# Mutating a nanobody against a GreA/GreB domain

A leucine in a target loop stood out at this site, surrounded by nanobody side chains from the framework and all three CDRs. The target was the transcription elongation factor GreA/GreB C-terminal domain-containing protein of Paenibacillus montanisoli. All structures here were modeled, so every binding effect is a prediction rather than a measurement.

Target: MCFMISIEKIWEFTIIVSNINETTLHSTVLIGSRVKLRYEDDDSCESYTVVFPNEAQPELNRISFLSPIGRKLLLSKVMQSHELDIPLGVIKINIEGIQFGG

Starting nanobody: QVQLQESGGGLVQAGDSLRLSCTTSGSIFGIRLMGWFRQAPGEEREFGASISQGGGTQYADSVKGRFTISRDNAKNTVYLQMNSLKAEDTAVYYCAAFPLSPNDSDIDQIYWGQGTQVTVSS

This is the structural model for those sequences.
């Protein structure tokens, strides 16, 4: 079976969750993190909460960690940039902030 | 839940212009990109142009300078203005949408319209 997220990334997430500290919560995107990002193509800014698939609500900017954008965000760091190369073109994002919990 | 409906296709002569429209219905939340692909007989579906929610555009090299994509958010409609049409532009043109991806059932990541035929005669 082909997984959308590699076994390595799942394993890294498990290790991080087991050793959570304040630095990790402010610096690494986890499930439950609220991520501030900027889209380079139109300079728009969005905040997304990364969630489990059954909790996704795109109208409230709650996106699954299995979605194309969510997969790029999971385990990312503040100031990191990503390119998503999809059939409709390239989406470039810059991570500007991470907040875990409410 | 998102439905895409293309219109505006037809038969034209080389050098003519044609404007395609794609209207979305249903839930449009979480659609980051919309755009157009085309498929000539016996060929694979080929990217043409796309436009982001905030208006950023991207074009395939084969149509740059001749095609212009635009959107009217109030009408939930994306347009493809095709100028200086050539015989090689003959194809079925498909509207496409890239959602923010709400769950596992949307793993395909692209919603497709039914297509509209554009035929360019010499």
């Amino acid at each position: 079976m082909c997984f959308m997220i590699s076994i390595e990334k799942i394993w890294e997430f498990t290790i991080i969750v087991s050793n959570i500290n304040e630095t990790t919560l402010h610096s690494t995107v986890l499930i439950g993190s609220r991520v501030k990002l900027r889209y380079e193509d139109d300079d728009s800014c969005e905040s997304y909460t990364v969630v489990f698939p059954n909790e996704a609500q795109p109208e409230l900017n709650r996106i699954s960690f299995l979605s194309p954008i969510g997969r790029k965000l999971l385990l990312s760091k503040v100031m990191q940039s990503h390119e998503l190369d999809i059939p409709l073109g390239v989406i470039k994002i810059n991570i500007e902030g991470i907040q875990f919990g409410g | 839940q998102v439905q895409l409906q293309e219109s505006g296709g037809g038969l034209v002569q080389a050098g003519d212009s044609l404007r395609l429209s794609c209207t979305t219905s249903g839930s449009i939340f979480g659609i980051r990109l919309m755009g157009w692909f085309r498929q000539a007989p016996g060929e694979e579906r080929e990217f043409g142009a796309s436009i982001s929610q905030g208006g950023g555009t991207q074009y395939a090299d084969s149509v740059k300078g001749r095609f212009t994509i635009s959107r009217d958010n109030a009408k939930n409609t994306v347009y493809l203005q095709m100028n200086s049409l050539k015989a090689e532009d003959t194809a079925v043109y498909y509207c496409a949408a890239f959602p923010l991806s709400p769950n596992d059932s949307d793993i395909d990541q692209i919603y497709w319209g039914q297509g509209t035929q554009v035929t360019v005669s010499s």

That leucine was target Leu88, near Ile86 and Ile91, while target Asp41 and Asp42 formed an acidic patch. Numbering is sequential, not Kabat or IMGT. Each round mutated the best binder so far, called the parent.

## Round 1: L33Y/L100P

Binder Leu33 (CDR1) touched target Ile86, Leu88 and Ile91, and Leu100 (CDR3) touched target Tyr48 and Ile69. Expected binding was on par with the parent, which stayed. Tyr33 added a hydrogen bond to target Asp41 and Pro100 found hydrophobic partners, but the shifted pose lost other hydrogen bonds, perhaps canceling any gain.

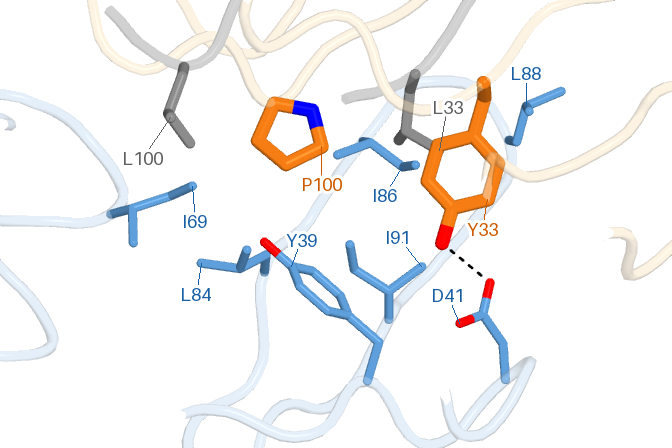
L33Y/L100P near target Asp41, Ile69 and Leu88, with old side chains gray, new ones orange and target residues blue. In every panel, a dashed line is a polar contact in that particular model; the text counts only contacts that most of the models share.

## Round 2: G35E/G54R

Binder Gly35 (CDR1) grazed target Leu88, and the backbone of Gly54 (CDR2) hydrogen-bonded to target Asp42. The variant lost much predicted affinity and had no reliable pose. A glutamate beside the greasy leucine may have been costly, though neither mutation was isolated.

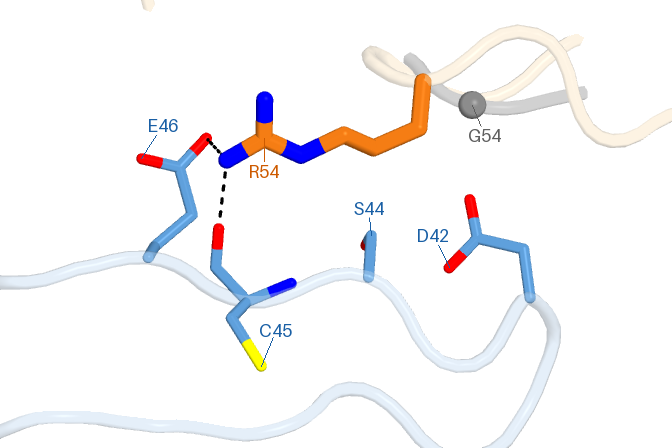
G54R near target Asp42 and Glu46.

## Round 3: D104L

Binder Asp104 (CDR3) rested against target Pro53. The bottom line was poorer predicted binding. Leucine might seem a natural partner for proline, but no dependable model emerged to explain the drop.

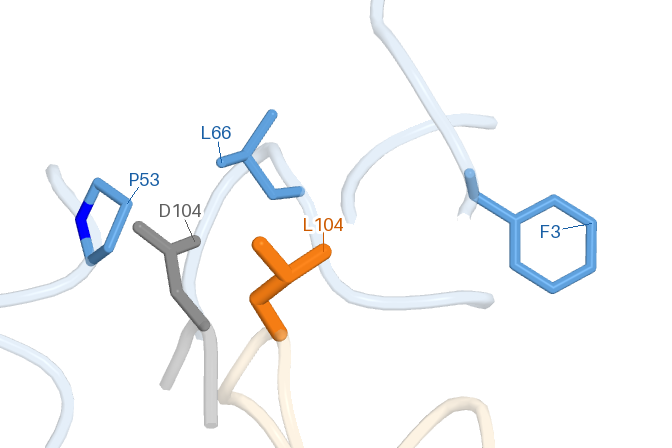
D104L near target Pro53 and Leu66.

## Round 4: F98R/N103D

In CDR3, Phe98 contacted target Pro68, Ile86 and Ile91, while Asn103 had no steady partner. The variant was predicted to bind far less tightly, with its placement uncertain. Putting a charge into that hydrophobic patch was a plausible cause.

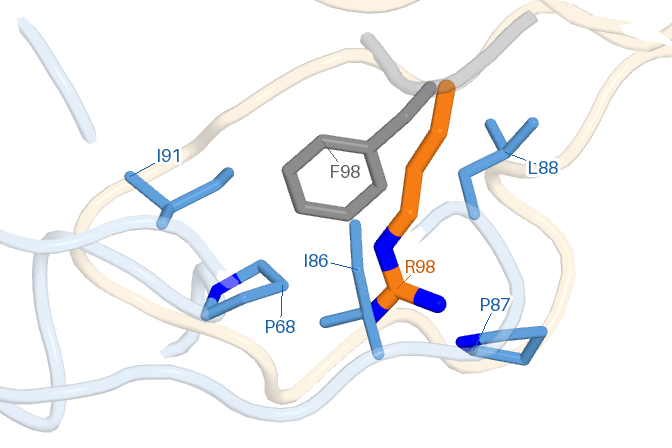
F98R overlaid on the parent's pose, near target Pro68, Ile86 and Ile91.

## Round 5: R32I/G55I/L100M/D104W

Binder Arg32 (CDR1) formed salt bridges with target Asp41 and Asp42, and Gly55 brushed the latter. Leu100 and Asp104 had their starting contacts. Modeled binding was severely impaired, with no trustworthy pose. Isoleucine cannot form salt bridges, but any of these mutations could have contributed.

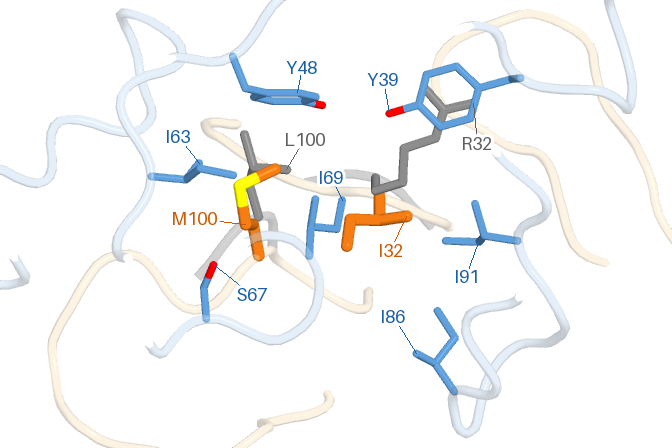
R32I and L100M near target Tyr39, Tyr48 and Ile69.

## Round 6: Q58T

Binder Gln58 (CDR2) lay against target Gly89 and hydrogen-bonded to the backbone of target Val90. Expected binding was far weaker than the parent's, and the pose was unresolved. Threonine was probably too short to reach that backbone.

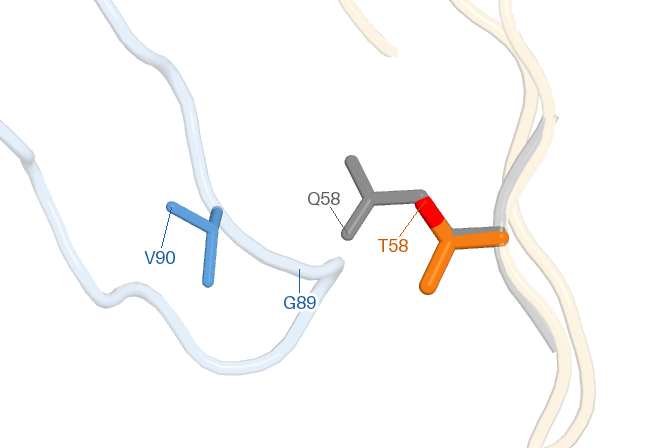
Q58T overlaid on the parent's pose, near target Gly89 and Val90.

## Round 7: G35S/S50T/G54S/N103E

Binder Ser50 (CDR2) touched target Leu88 and hydrogen-bonded to its backbone. Gly35 grazed the same leucine, Gly54 bonded to target Asp42, and Asn103 was free. Predicted affinity fell sharply, leaving no credible pose. Even small additions may have crowded the leucine.

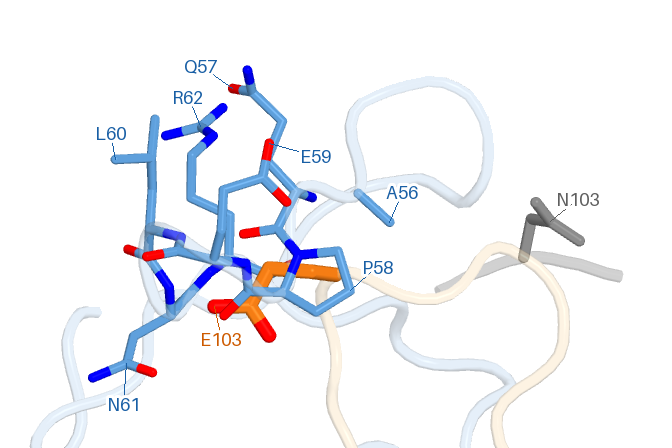
N103E overlaid on the parent's pose, near target Pro58 and Glu59.

## Round 8: Q58L/L100S

Binder Gln58 held the target's Val90 backbone, and Leu100 met target Tyr48 and Ile69. The upshot was much poorer predicted binding, without a settled pose. Giving up both a hydrogen-bonding amide and a hydrophobic side chain could account for that.

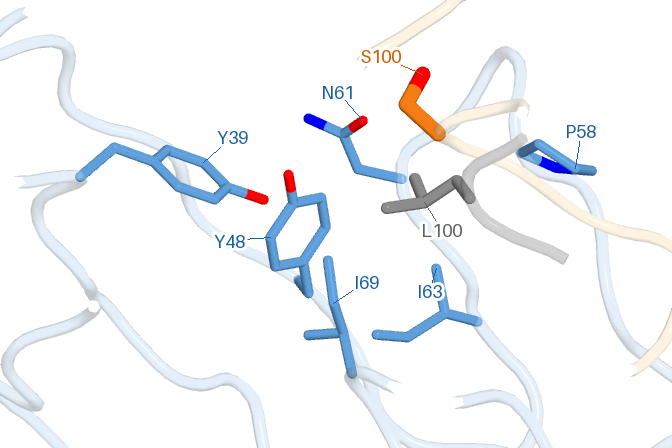
L100S overlaid on the parent's pose, near target Tyr48 and Ile69.

## Round 9: R32S/S52V/F98V/S101W

Binder Arg32 and Ser52 (CDR2) engaged the target's aspartate pair, Phe98 covered its hydrophobic patch, and Ser101 (CDR3) touched target Ser67. The variant was expected to bind far less tightly and could not be placed reliably. Removing both side chains serving the aspartates probably contributed.

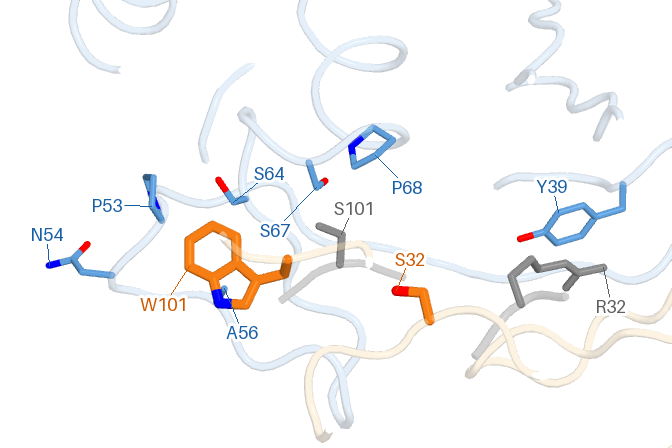
S101W and R32S near target Ser67 and Tyr39.

## Round 10: R32K

Besides its salt bridges, binder Arg32 leaned on target Tyr39. Predicted binding was badly impaired, and the pose was uncertain. Lysine kept the charge, so arginine's broad, flat guanidinium, able to bridge both aspartates, was likely what mattered.

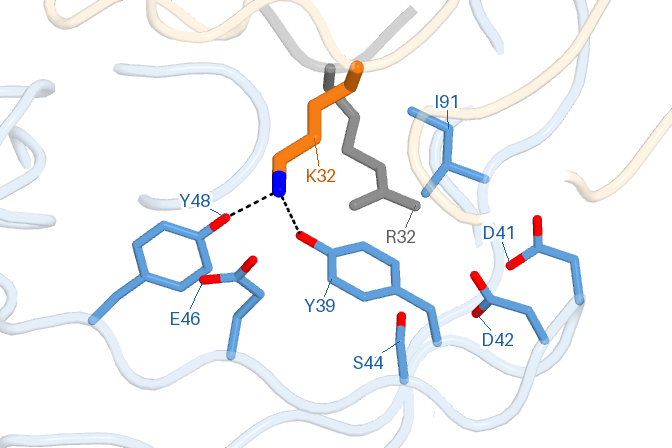
R32K near target Tyr39, Asp41 and Asp42.

## Round 11: F98Y/D104A/I107V/I110M

In CDR3, Phe98 covered target Pro68, Ile86 and Ile91, Asp104 met target Pro53, Ile107 had no steady partner, and Ile110 touched target Leu88. Expected binding was stronger, and this became the parent.

Tyr98 and Met110 both reached target Pro87, Val107 met target Ser67, and Ala104 only skimmed target Pro53. Binder Leu100 gained a backbone hydrogen bond with target Ile69. A better hydrophobic fit seemed likely, though no single mutation could be credited.

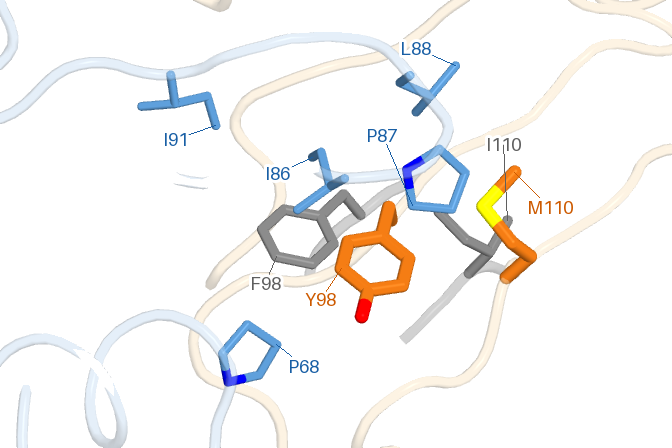
F98Y and I110M near target Ile86, Pro87 and Leu88.

## Round 12: G54Y/Q58N/P99I/P102L

Binder Gly54 and Gln58 hydrogen-bonded to target Asp42 and Val90, respectively, while CDR3's Pro99 and Pro102 brushed target Pro68. The variant lost predicted affinity.

In a shifted pose, Tyr54 kept its backbone bond and Leu102 reached target Tyr48 and Ile63, but Asn58 and Ile99 made no lasting contact. Shortening residue 58 may again have hurt.

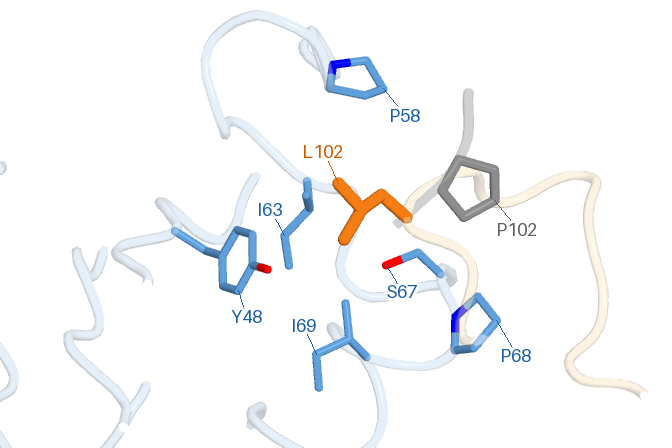
P102L near target Tyr48 and Ile63.

## Round 13: G30R/N103G

Binder Gly30 (CDR1) had no steady partner, and Asn103 now rested on target Pro58. The result was improved predicted binding, so both mutations were carried forward.

The pose shifted, and Arg30 hydrogen-bonded to target Asn61 and the backbone of target Pro58, which Gly103 only grazed. Arginine's reach may have helped, as may glycine's flexibility.

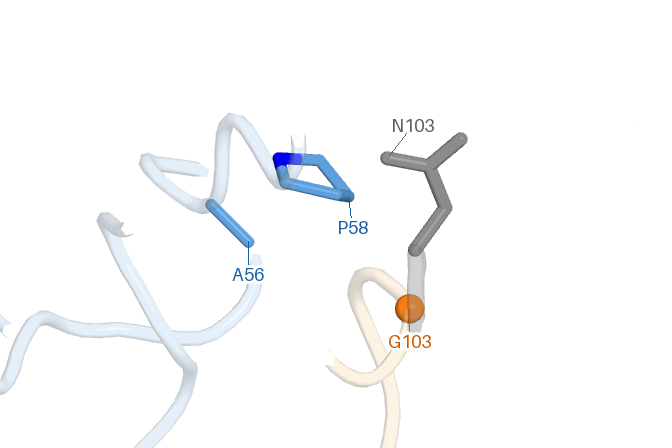
N103G near target Ala56 and Pro58.

## Round 14: L100P

Binder Leu100 now touched target Tyr39 and Glu46, and its backbone hydrogen-bonded to target Tyr48. The variant was predicted to bind far less tightly than the parent.

Pro100 had no steady contact, and proline lacks a backbone NH to donate. In round 1, alongside L33Y and in another pose, it had found hydrophobic partners, so its cost apparently depended on context.

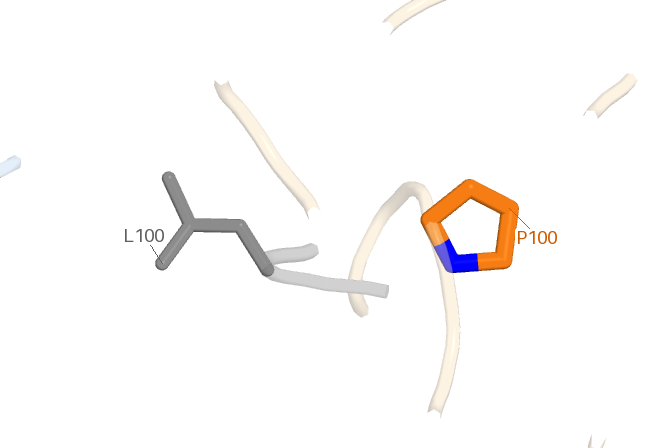
L100P, with the parent overlaid on the variant's pose.

## Round 15: Q109N

Binder Gln109 (CDR3) no longer had a steady partner. Modeled binding was improved, making this the parent.

Asn109 merely brushed target Pro68, but binder Ser101 gained a hydrogen bond to target Asn61, and binder Asp106 a salt bridge with target Arg71. The benefit was probably indirect, through a resettled CDR3.

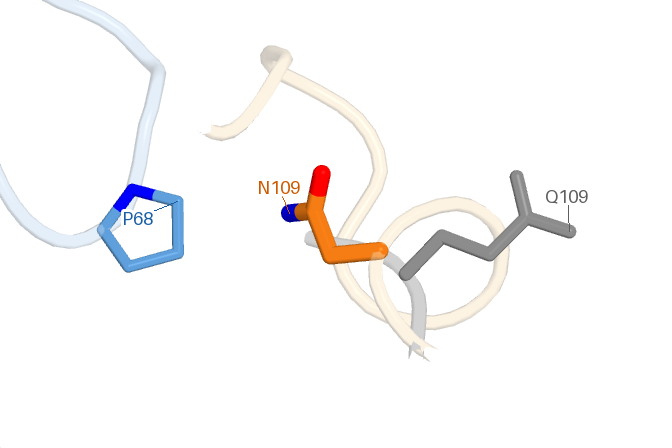
Q109N near target Pro68.

## Round 16: L33M

Binder Leu33 still contacted target Ile86, Leu88 and Ile91. Expected binding was far weaker than the parent's. Met33 lost target Ile86, and binder Ser52 and Gly54 lost their bonds to target Asp42. Since tyrosine had kept all three hydrophobic contacts, covering that cluster seemed more important than leucine itself.

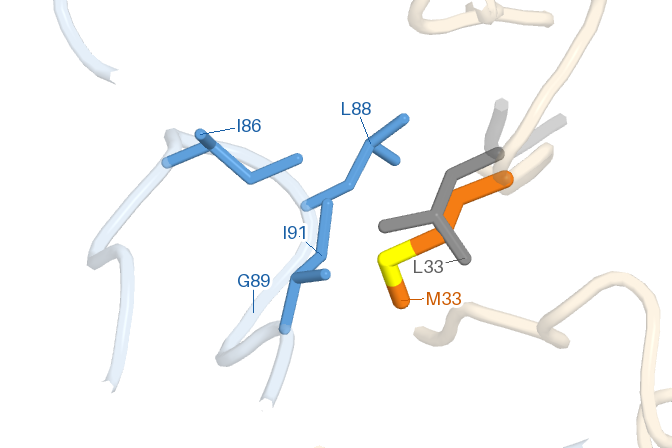
L33M near target Ile86, Leu88 and Ile91.

## Round 17: L33A/S101G/A104L/V107S

Binder Leu33 covered that cluster, Ser101 hydrogen-bonded to target Pro58 and Asn61, Ala104 touched target Leu66, and Val107 was free. The variant lost much predicted affinity.

Ala33 reached only target Leu88, Gly101 lost the serine's bonds, and Ser107 remained free. Those losses presumably outweighed Leu104's new backbone bond to target Arg71.

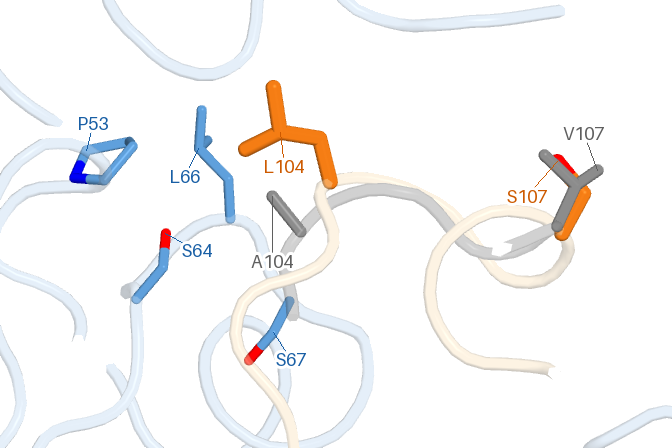
A104L and V107S near target Leu66 and Ser67.

## What this target wants

The best design came from round 15 and carried G30R/F98Y/N103G/D104A/Q109N/I110M plus I107V. It had a confidently modeled interface and far better predicted binding than the start.

Final nanobody: QVQLQESGGGLVQAGDSLRLSCTTSGSIFRIRLMGWFRQAPGEEREFGASISQGGGTQYADSVKGRFTISRDNAKNTVYLQMNSLKAEDTAVYYCAAYPLSPGASDVDNMYWGQGTQVTVSS

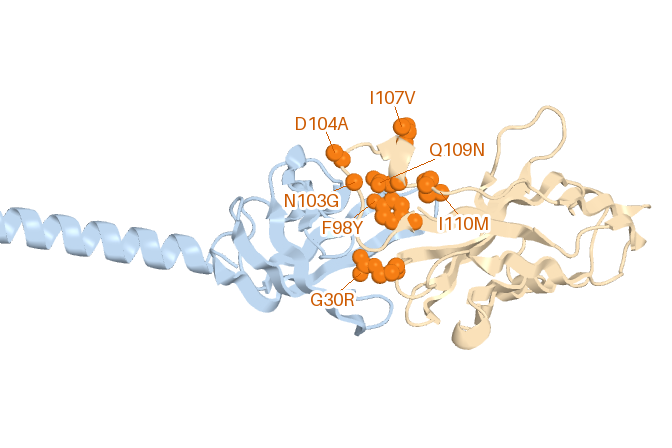
The final complex, with the target pale blue, the binder pale orange and mutated side chains as orange spheres.

The predictions favored a hydrophobic surround for target Leu88, supplied by binder Leu33, Phe37, Phe47, Ala96 and Met110, with an aromatic at binder position 98 covering target Ile86 and Ile91. The target's aspartate pair was best served by binder Arg32, backed by Ser52. Binder Ser50 and the long Gln58 bonded to the target's backbone. At the edge, the favored design used binder Arg30 and Ser101 to reach target Pro58 and Asn61, and binder Asp106 to pair with target Arg71.

The models argued against shortening binder residue 58, against proline at 100 once its backbone bonded to the target, and, less directly, against charges beside the hydrophobic cluster. Even conservative mutations at the core, R32K and L33M, carried large predicted costs.